Interviewer: The target is a TonB family protein from Cyclobacteriaceae: MKKTLSIFAFTFLIILTVAAQETRLIANNSNNEKKEVLLREMELPEFIGGQEAMATFIQQQIIYPDLAFRQGVEGVVLVNFRISEKGEILKPYIAQSVHPDLDNEALRLIKEMPKWSPALQNGVPKEVAYQLPIRFELNN

The starting minibinder is: SNFNRNGSLNSEEMKKYLLEQLSELLQKVKDGEFEKQLGEYQDDVIEIIEYLIDYLKTQEPSDEELQAIFEILNKILIYVDQNQ

Folding the sequences together gives this model.
Amino acid sequence: MKKTLSIFAFTFLIILTVAAQETRLIANNSNNEKKEVLLREMELPEFIGGQEAMATFIQQQIIYPDLAFRQGVEGVVLVNFRISEKGEILKPYIAQSVHPDLDNEALRLIKEMPKWSPALQNGVPKEVAYQLPIRFELNN
Amino acid sequence: SNFNRNGSLNSEEMKKYLLEQLSELLQKVKDGEFEKQLGEYQDDVIEIIEYLIDYLKTQEPSDEELQAIFEILNKILIYVDQNQ
Repeated sequence: MKKTLSIFAFTFLIILTVAAQETRLIANNSNNEKKEVLLREMELPEFIGGQEAMATFIQQQIIYPDLAFRQGVEGVVLVNFRISEKGEILKPYIAQSVHPDLDNEALRLIKEMPKWSPALQNGVPKEVAYQLPIRFELNN
Repeated sequence: SNFNRNGSLNSEEMKKYLLEQLSELLQKVKDGEFEKQLGEYQDDVIEIIEYLIDYLKTQEPSDEELQAIFEILNKILIYVDQNQ
């Protein structure tokens, strides 16, 4: 009950803050209204619960592959994929490789994700390309 | 044993990522790669991207600002998506 409300309030606050920064970061010349219309036409696809929910999912589900762990391999894997009009993840592939085992784990993580909220263009769901960086880091 | 810190980029990594992606996108837009998709917005998009690149190079963006820049980048990428 109360805990569910806190999660929604936190997510809502983050969204409002980022939106304010977007407006500020584009407001710098005579065509500010036109630029705002352009950016308002697009709503990004979103992992349900936002960036913090996605970070939690990745942290809880990621498995450092044994060989890469033993070899001390670290880095950022870039995964490209599409998000359908219904929020389904389609056709994931590696855009920037680090190590075959890390690449495979990054792909597994993407494939295991729940449905996303789809992108909207002028309120209409659209299939879009998207990219996520997945960081692999060893402590010590 | 080691603890794994995996997932999202830190602020320095995000800044580097955004600079690389914005710079690549800027070059493609200036080269006319998205002229059909952008239409009358082409100069506006160039101005937005140039401002963001300069901001990333000359300021110390907060995490909220980095997230906002990331979202602006992706909105432009979605707008010009060649597969739509």

Designer: The structures and binding effects, however plausible, are computed rather than measured.

Interviewer: What does R5Q/E47S/E64Q do to the binder?

Designer: Predicted affinity is about unchanged. Binder S47 keeps a hydrogen bond to target N29 but lacks the charge for the salt bridge with K35, while binder Q64 gains a bond to the backbone of target L16. These may offset each other. The starting design stays the parent, the one we build on.

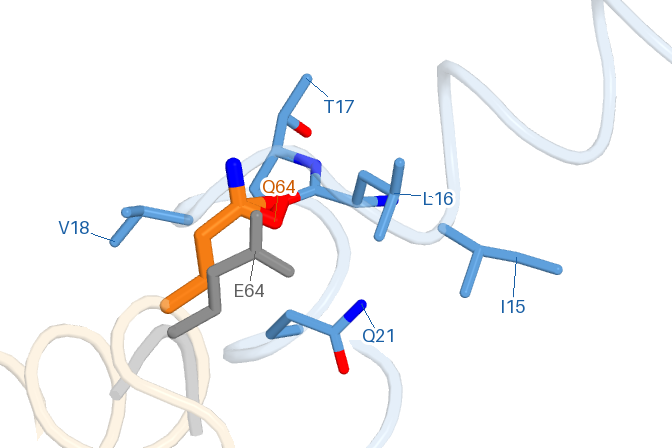
E64Q near target L16 and Q21, with the old side chain gray, the new one orange and target residues blue. These views use one predicted model apiece and draw its polar contacts as dashes; the description keeps to bonds found in a majority of the models.

Interviewer: And F70D, in helix 4?

Designer: The modelled interaction holds about level, so the parent stays. The phenylalanine only grazes target Q51, Y130 and Q131, so perhaps little is lost when aspartate makes no lasting contact.

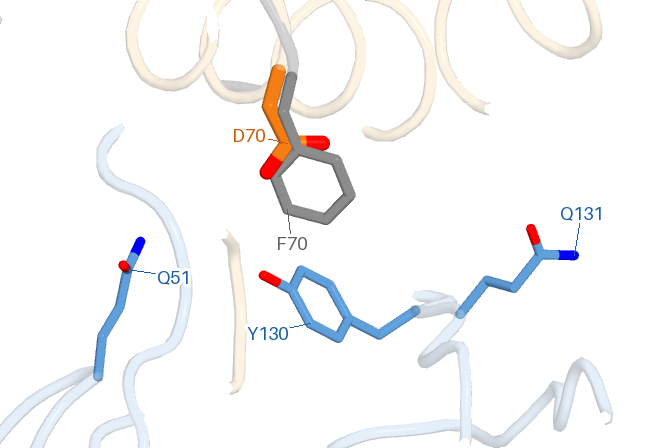
F70D with target Q51, Y130 and Q131.

Interviewer: What about E40Y/Y41Q/E64L/K75M?

Designer: Predicted affinity is similar, and nothing is kept. Binder positions 40 and 41 release target K34, and methionine at 75 loses the salt bridge to target E22. The binder shifts, gaining contacts with target Q131 and P133 that may compensate.

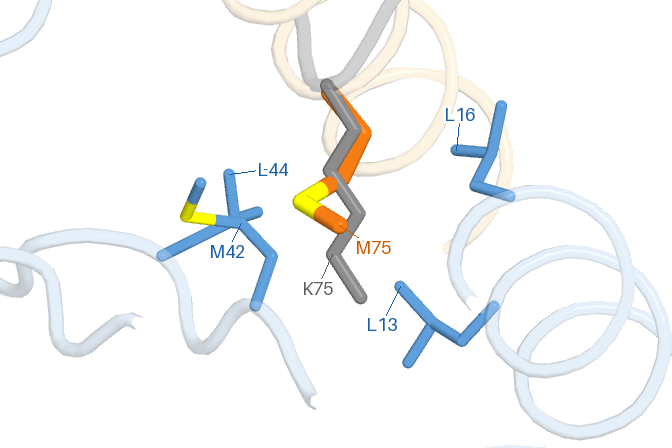
K75M near target M42 and L44, with the old binder overlaid on the new pose.

Interviewer: How does Y41E/E71P/D81K fare?

Designer: The modelled interaction gets weaker, so we drop it. Reversing the charge at binder position 81 removes the salt bridge to target R82, and the pose moves. Proline may also disturb helix 4, though no replacement is tested alone.

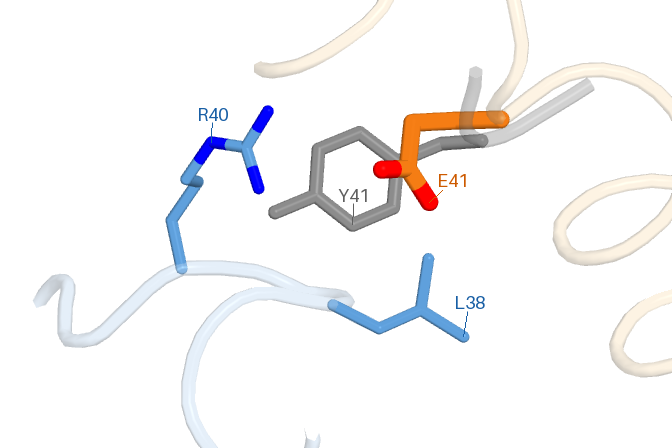
Y41E near target L38 and R40, with the old binder overlaid on the new pose.

Interviewer: And E47N/L52H/I72N?

Designer: Predicted affinity decreases, and the parent stands. Binder L52 and I72 lie against target L25, I26 and L39, a greasy surface that probably suits polar replacements poorly. Those contacts vanish as the binder shifts, as does its E47 salt bridge.

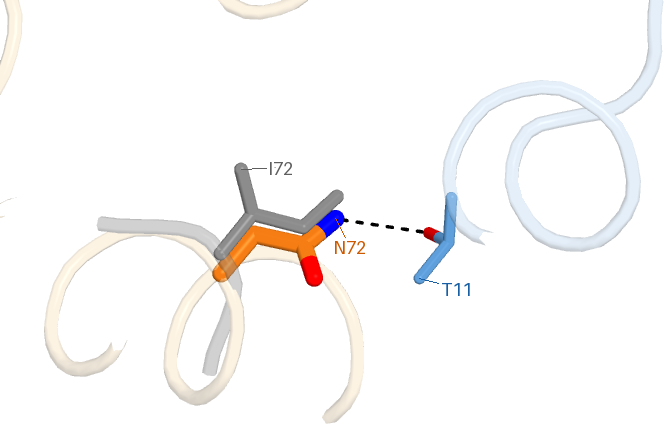
I72N near target T11, with the old binder overlaid on the new pose.

Interviewer: What happens with N2I alone?

Designer: Predicted affinity increases, making this variant the parent. Neither side chain at this loop position touches the target consistently, so the contacts don't explain the gain.

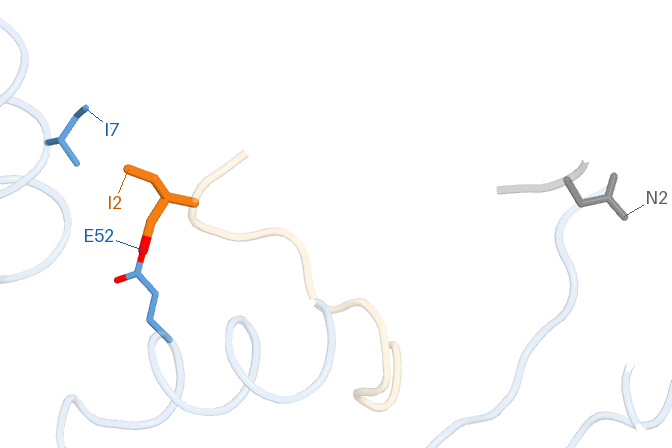
N2I with target I7 and E52, the old binder overlaid on the new pose.

Interviewer: And Y41F/I48V/E65D?

Designer: Predicted affinity is far lower, so it is discarded. The replacements look conservative, yet all three change partners: binder position 41 leaves target K34 and L38, 48 leaves I26 and K35, and 65 loses its salt bridge to R24. The blame can't be apportioned.

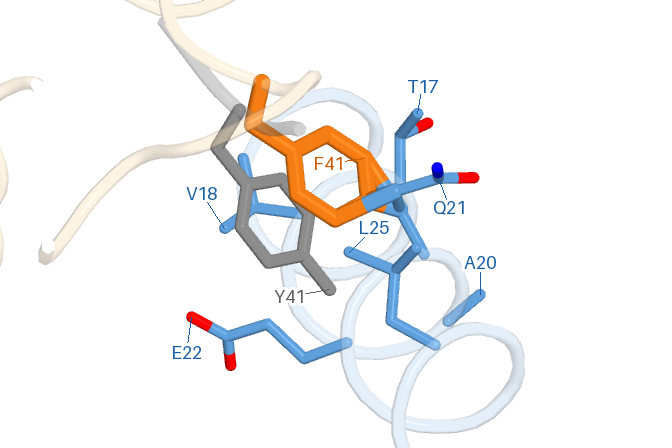
Y41F near target Q21 and L25, with the old binder overlaid on the new pose.

Interviewer: What about N6K/S8M/Y79L?

Designer: The modelled interaction gets stronger, and all three carry forward. In the binder's loop, K6 settles against target Q59 and I62, and M8 adds contact with target A55, plausibly because longer side chains reach further. Binder L79 still covers target L38 and M42, and I2 now meets target Q51 and A55.

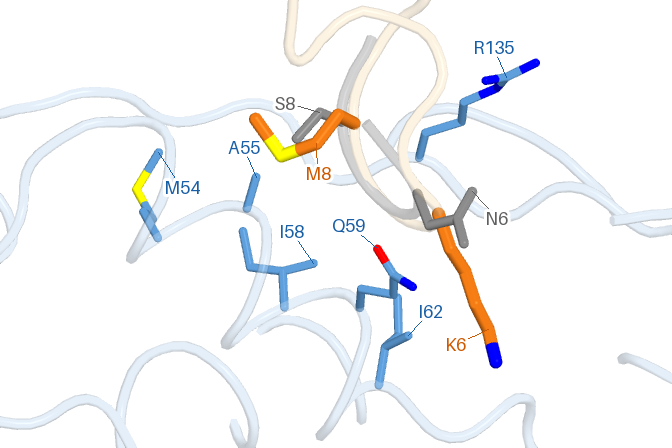
N6K/S8M with target A55, Q59, I62 and R135.

Interviewer: How does I2R/N74E/D81N compare?

Designer: It is computed to be roughly neutral and isn't kept. Binder E74 preserves the asparagine's bond to the backbone of target Q131. The binder loses its position 2 contacts and the salt bridge to target R82, so neither appears indispensable here.

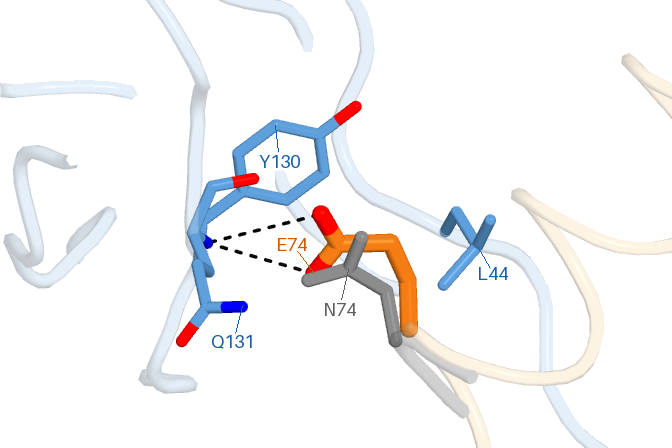
N74E with target L44, Y130 and Q131.

Interviewer: And L9K by itself?

Designer: Predicted affinity decreases sharply, so the parent stays. This loop leucine rests on target V76 and P133, whereas lysine finds no stable partner, and binder I2 also loses its contacts. That nonpolar patch probably accommodates a charge poorly.

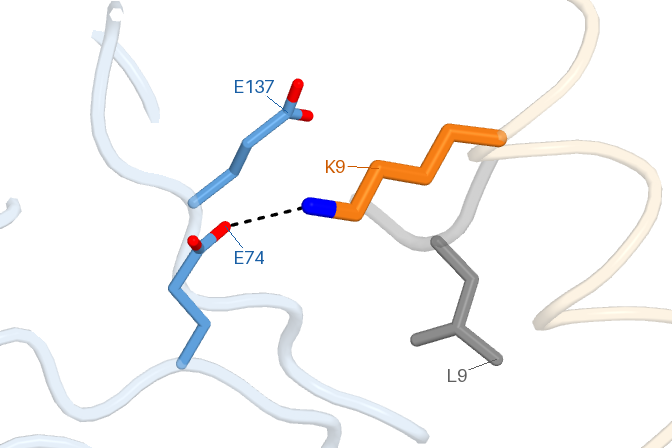
L9K with target E74 and E137, the old binder overlaid on the new pose.

Interviewer: What does K6Y/G7Y/E65Y do?

Designer: The modelled interaction gets much weaker, and we discard it. Binder Y7 takes over target Q59 and I62 from K6, while binder I2 comes away, suggesting that bulk rearranges the loop. Tyrosine at 65 also forfeits the salt bridge to target R24.

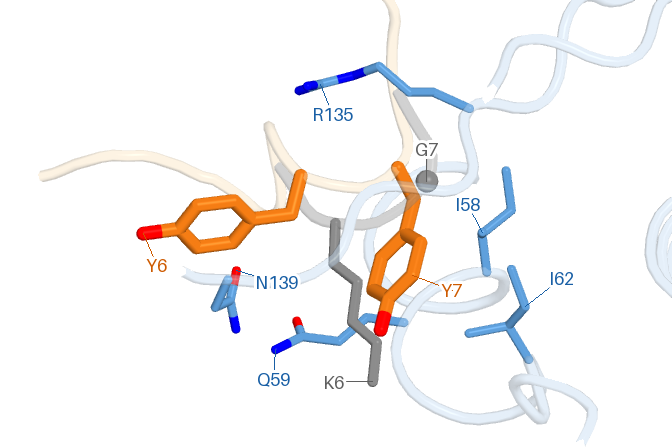
K6Y/G7Y with target I58, Q59, I62 and R135.

Interviewer: And R5N/G7Q/N83Q?

Designer: It is computed to be unfavorable and is dropped. Neutral binder N5 loses arginine's salt bridge to target E52. Binder Q7 keeps the backbone bond to target R135 but moves onto I58 and I62, possibly crowding out binder K6. Position 83 stays peripheral.

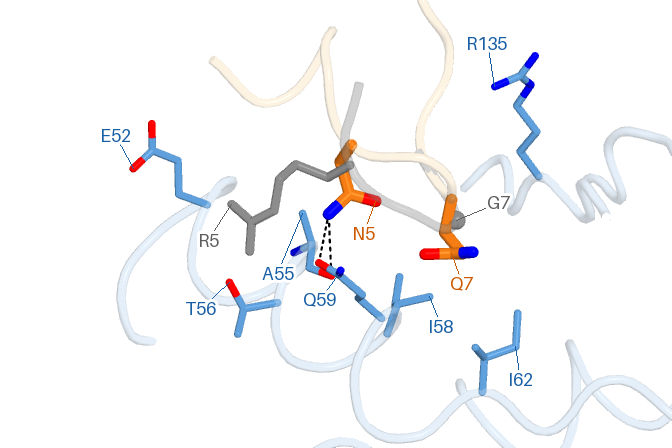
R5N/G7Q with target E52, I58, I62 and R135.

Interviewer: What about L9P/D44A/A68E?

Designer: Predicted affinity is higher, giving a new parent. Binder P9 stays nonpolar and keeps contact with target P133. Binder A44 still touches target K34 without the salt bridge, and position 68 moves from target Q21 and E22 to I7 and F8. These contacts single out no cause.

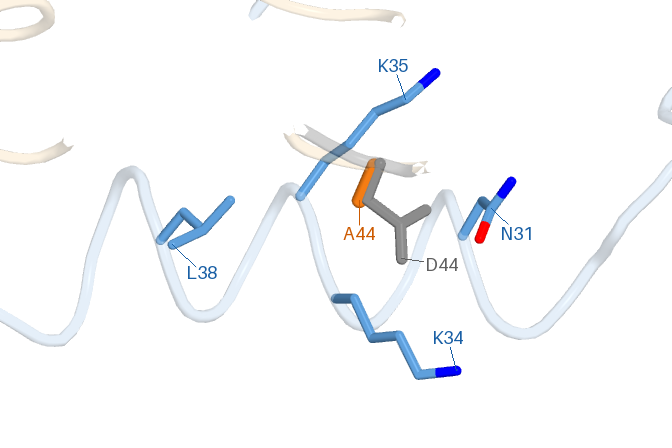
D44A near target K34 and K35, with the old binder overlaid on the new pose.

Interviewer: And E13Q/E47D/Y51N?

Designer: Predicted affinity hardly moves, so the parent remains. Binder D47 preserves the salt bridge to target K35. Binder Q13 still lies against target R135 without pairing charges, and position 51 lets go of target I7 and F10, apparently at little net cost.

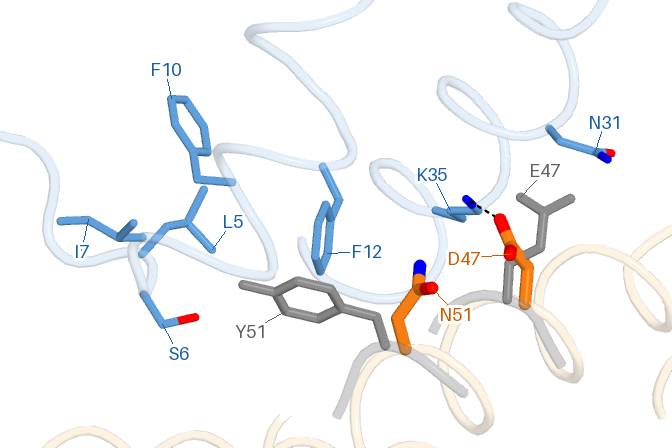
E47D/Y51N with target I7, F10, N31 and K35.

Interviewer: How does I2N/K6N/L79W fare?

Designer: The modelled interaction gets weaker, and none is kept. Binder N2 loses isoleucine's contacts, N6 slides toward target Y64 and F136, and binder R5 loses its bridge to target E52. The loop changes may be responsible, though binder W79 also trades target M42 for V37.

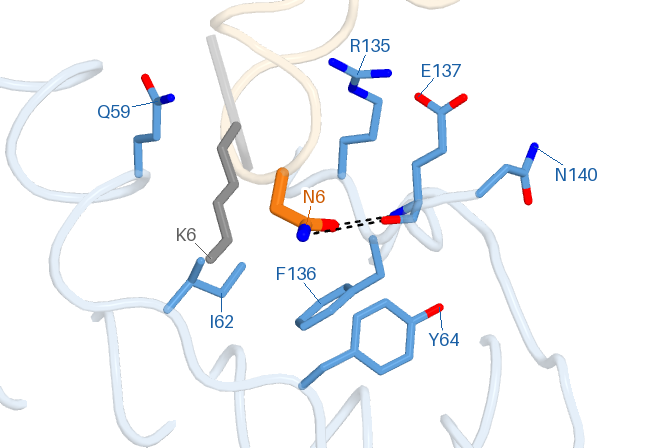
K6N with target Q59, I62, Y64 and F136.

Interviewer: And N4G/A44L/Y51D/L73F?

Designer: Predicted affinity increases, and all four are kept. In binder helix 3, L44 spans target K34 and K35, presumably along their hydrocarbon stems, while D51 swaps tyrosine's contacts for a salt bridge to K35. Binder F73 leans on target Q131, which leucine only brushes. Position 4 still has no lasting contact, and no replacement earns sole credit.

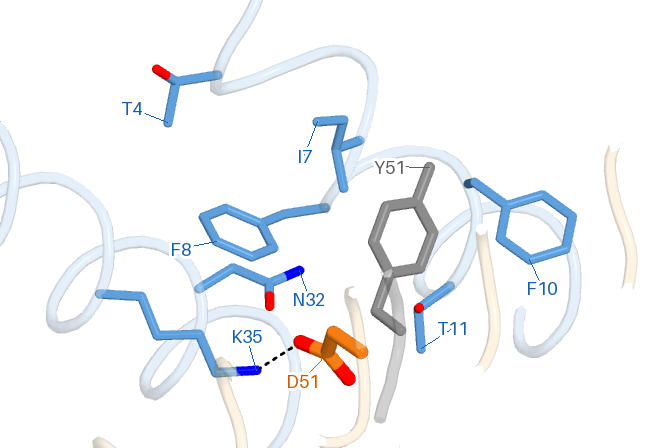
Y51D with target I7, F10 and K35.

Interviewer: Which design is best overall?

Designer: That variant, with a confidently modelled interface and far higher predicted affinity than the start: SIFGRKGMPNSEEMKKYLLEQLSELLQKVKDGEFEKQLGEYQDLVIEIIEDLIDYLKTQEPSDEELQEIFEIFNKILILVDQNQ

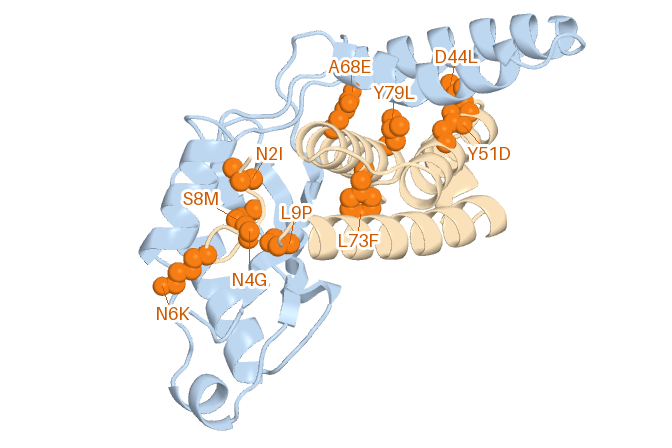
The final complex, with the target pale blue, the binder pale orange and side chains that differ from the start as orange spheres.

Interviewer: What does this target want from a binder?

Designer: In the binder's opening loop, the predictions favor isoleucine at 2, arginine at 5 facing target E52, lysine at 6 along target Q59 and I62, glycine at 7 bonding to the backbone of target R135, and a nonpolar residue at 9 against target P133.

In the helices, they favor acids at 47 and 51 around target K35, leucine at 44 alongside, and hydrophobic residues at 48, 72, 78 and 79 over target L38, L39 and M42. Binder aromatics at 17, 70 and 73 cover the target strand from Y130 to P133.

They argue most directly against lysine at binder position 9. Larger residues at 7, polar ones at 52 and 72, proline at 71 and replacing E65 also look unfavorable, but that evidence comes only from combined replacements.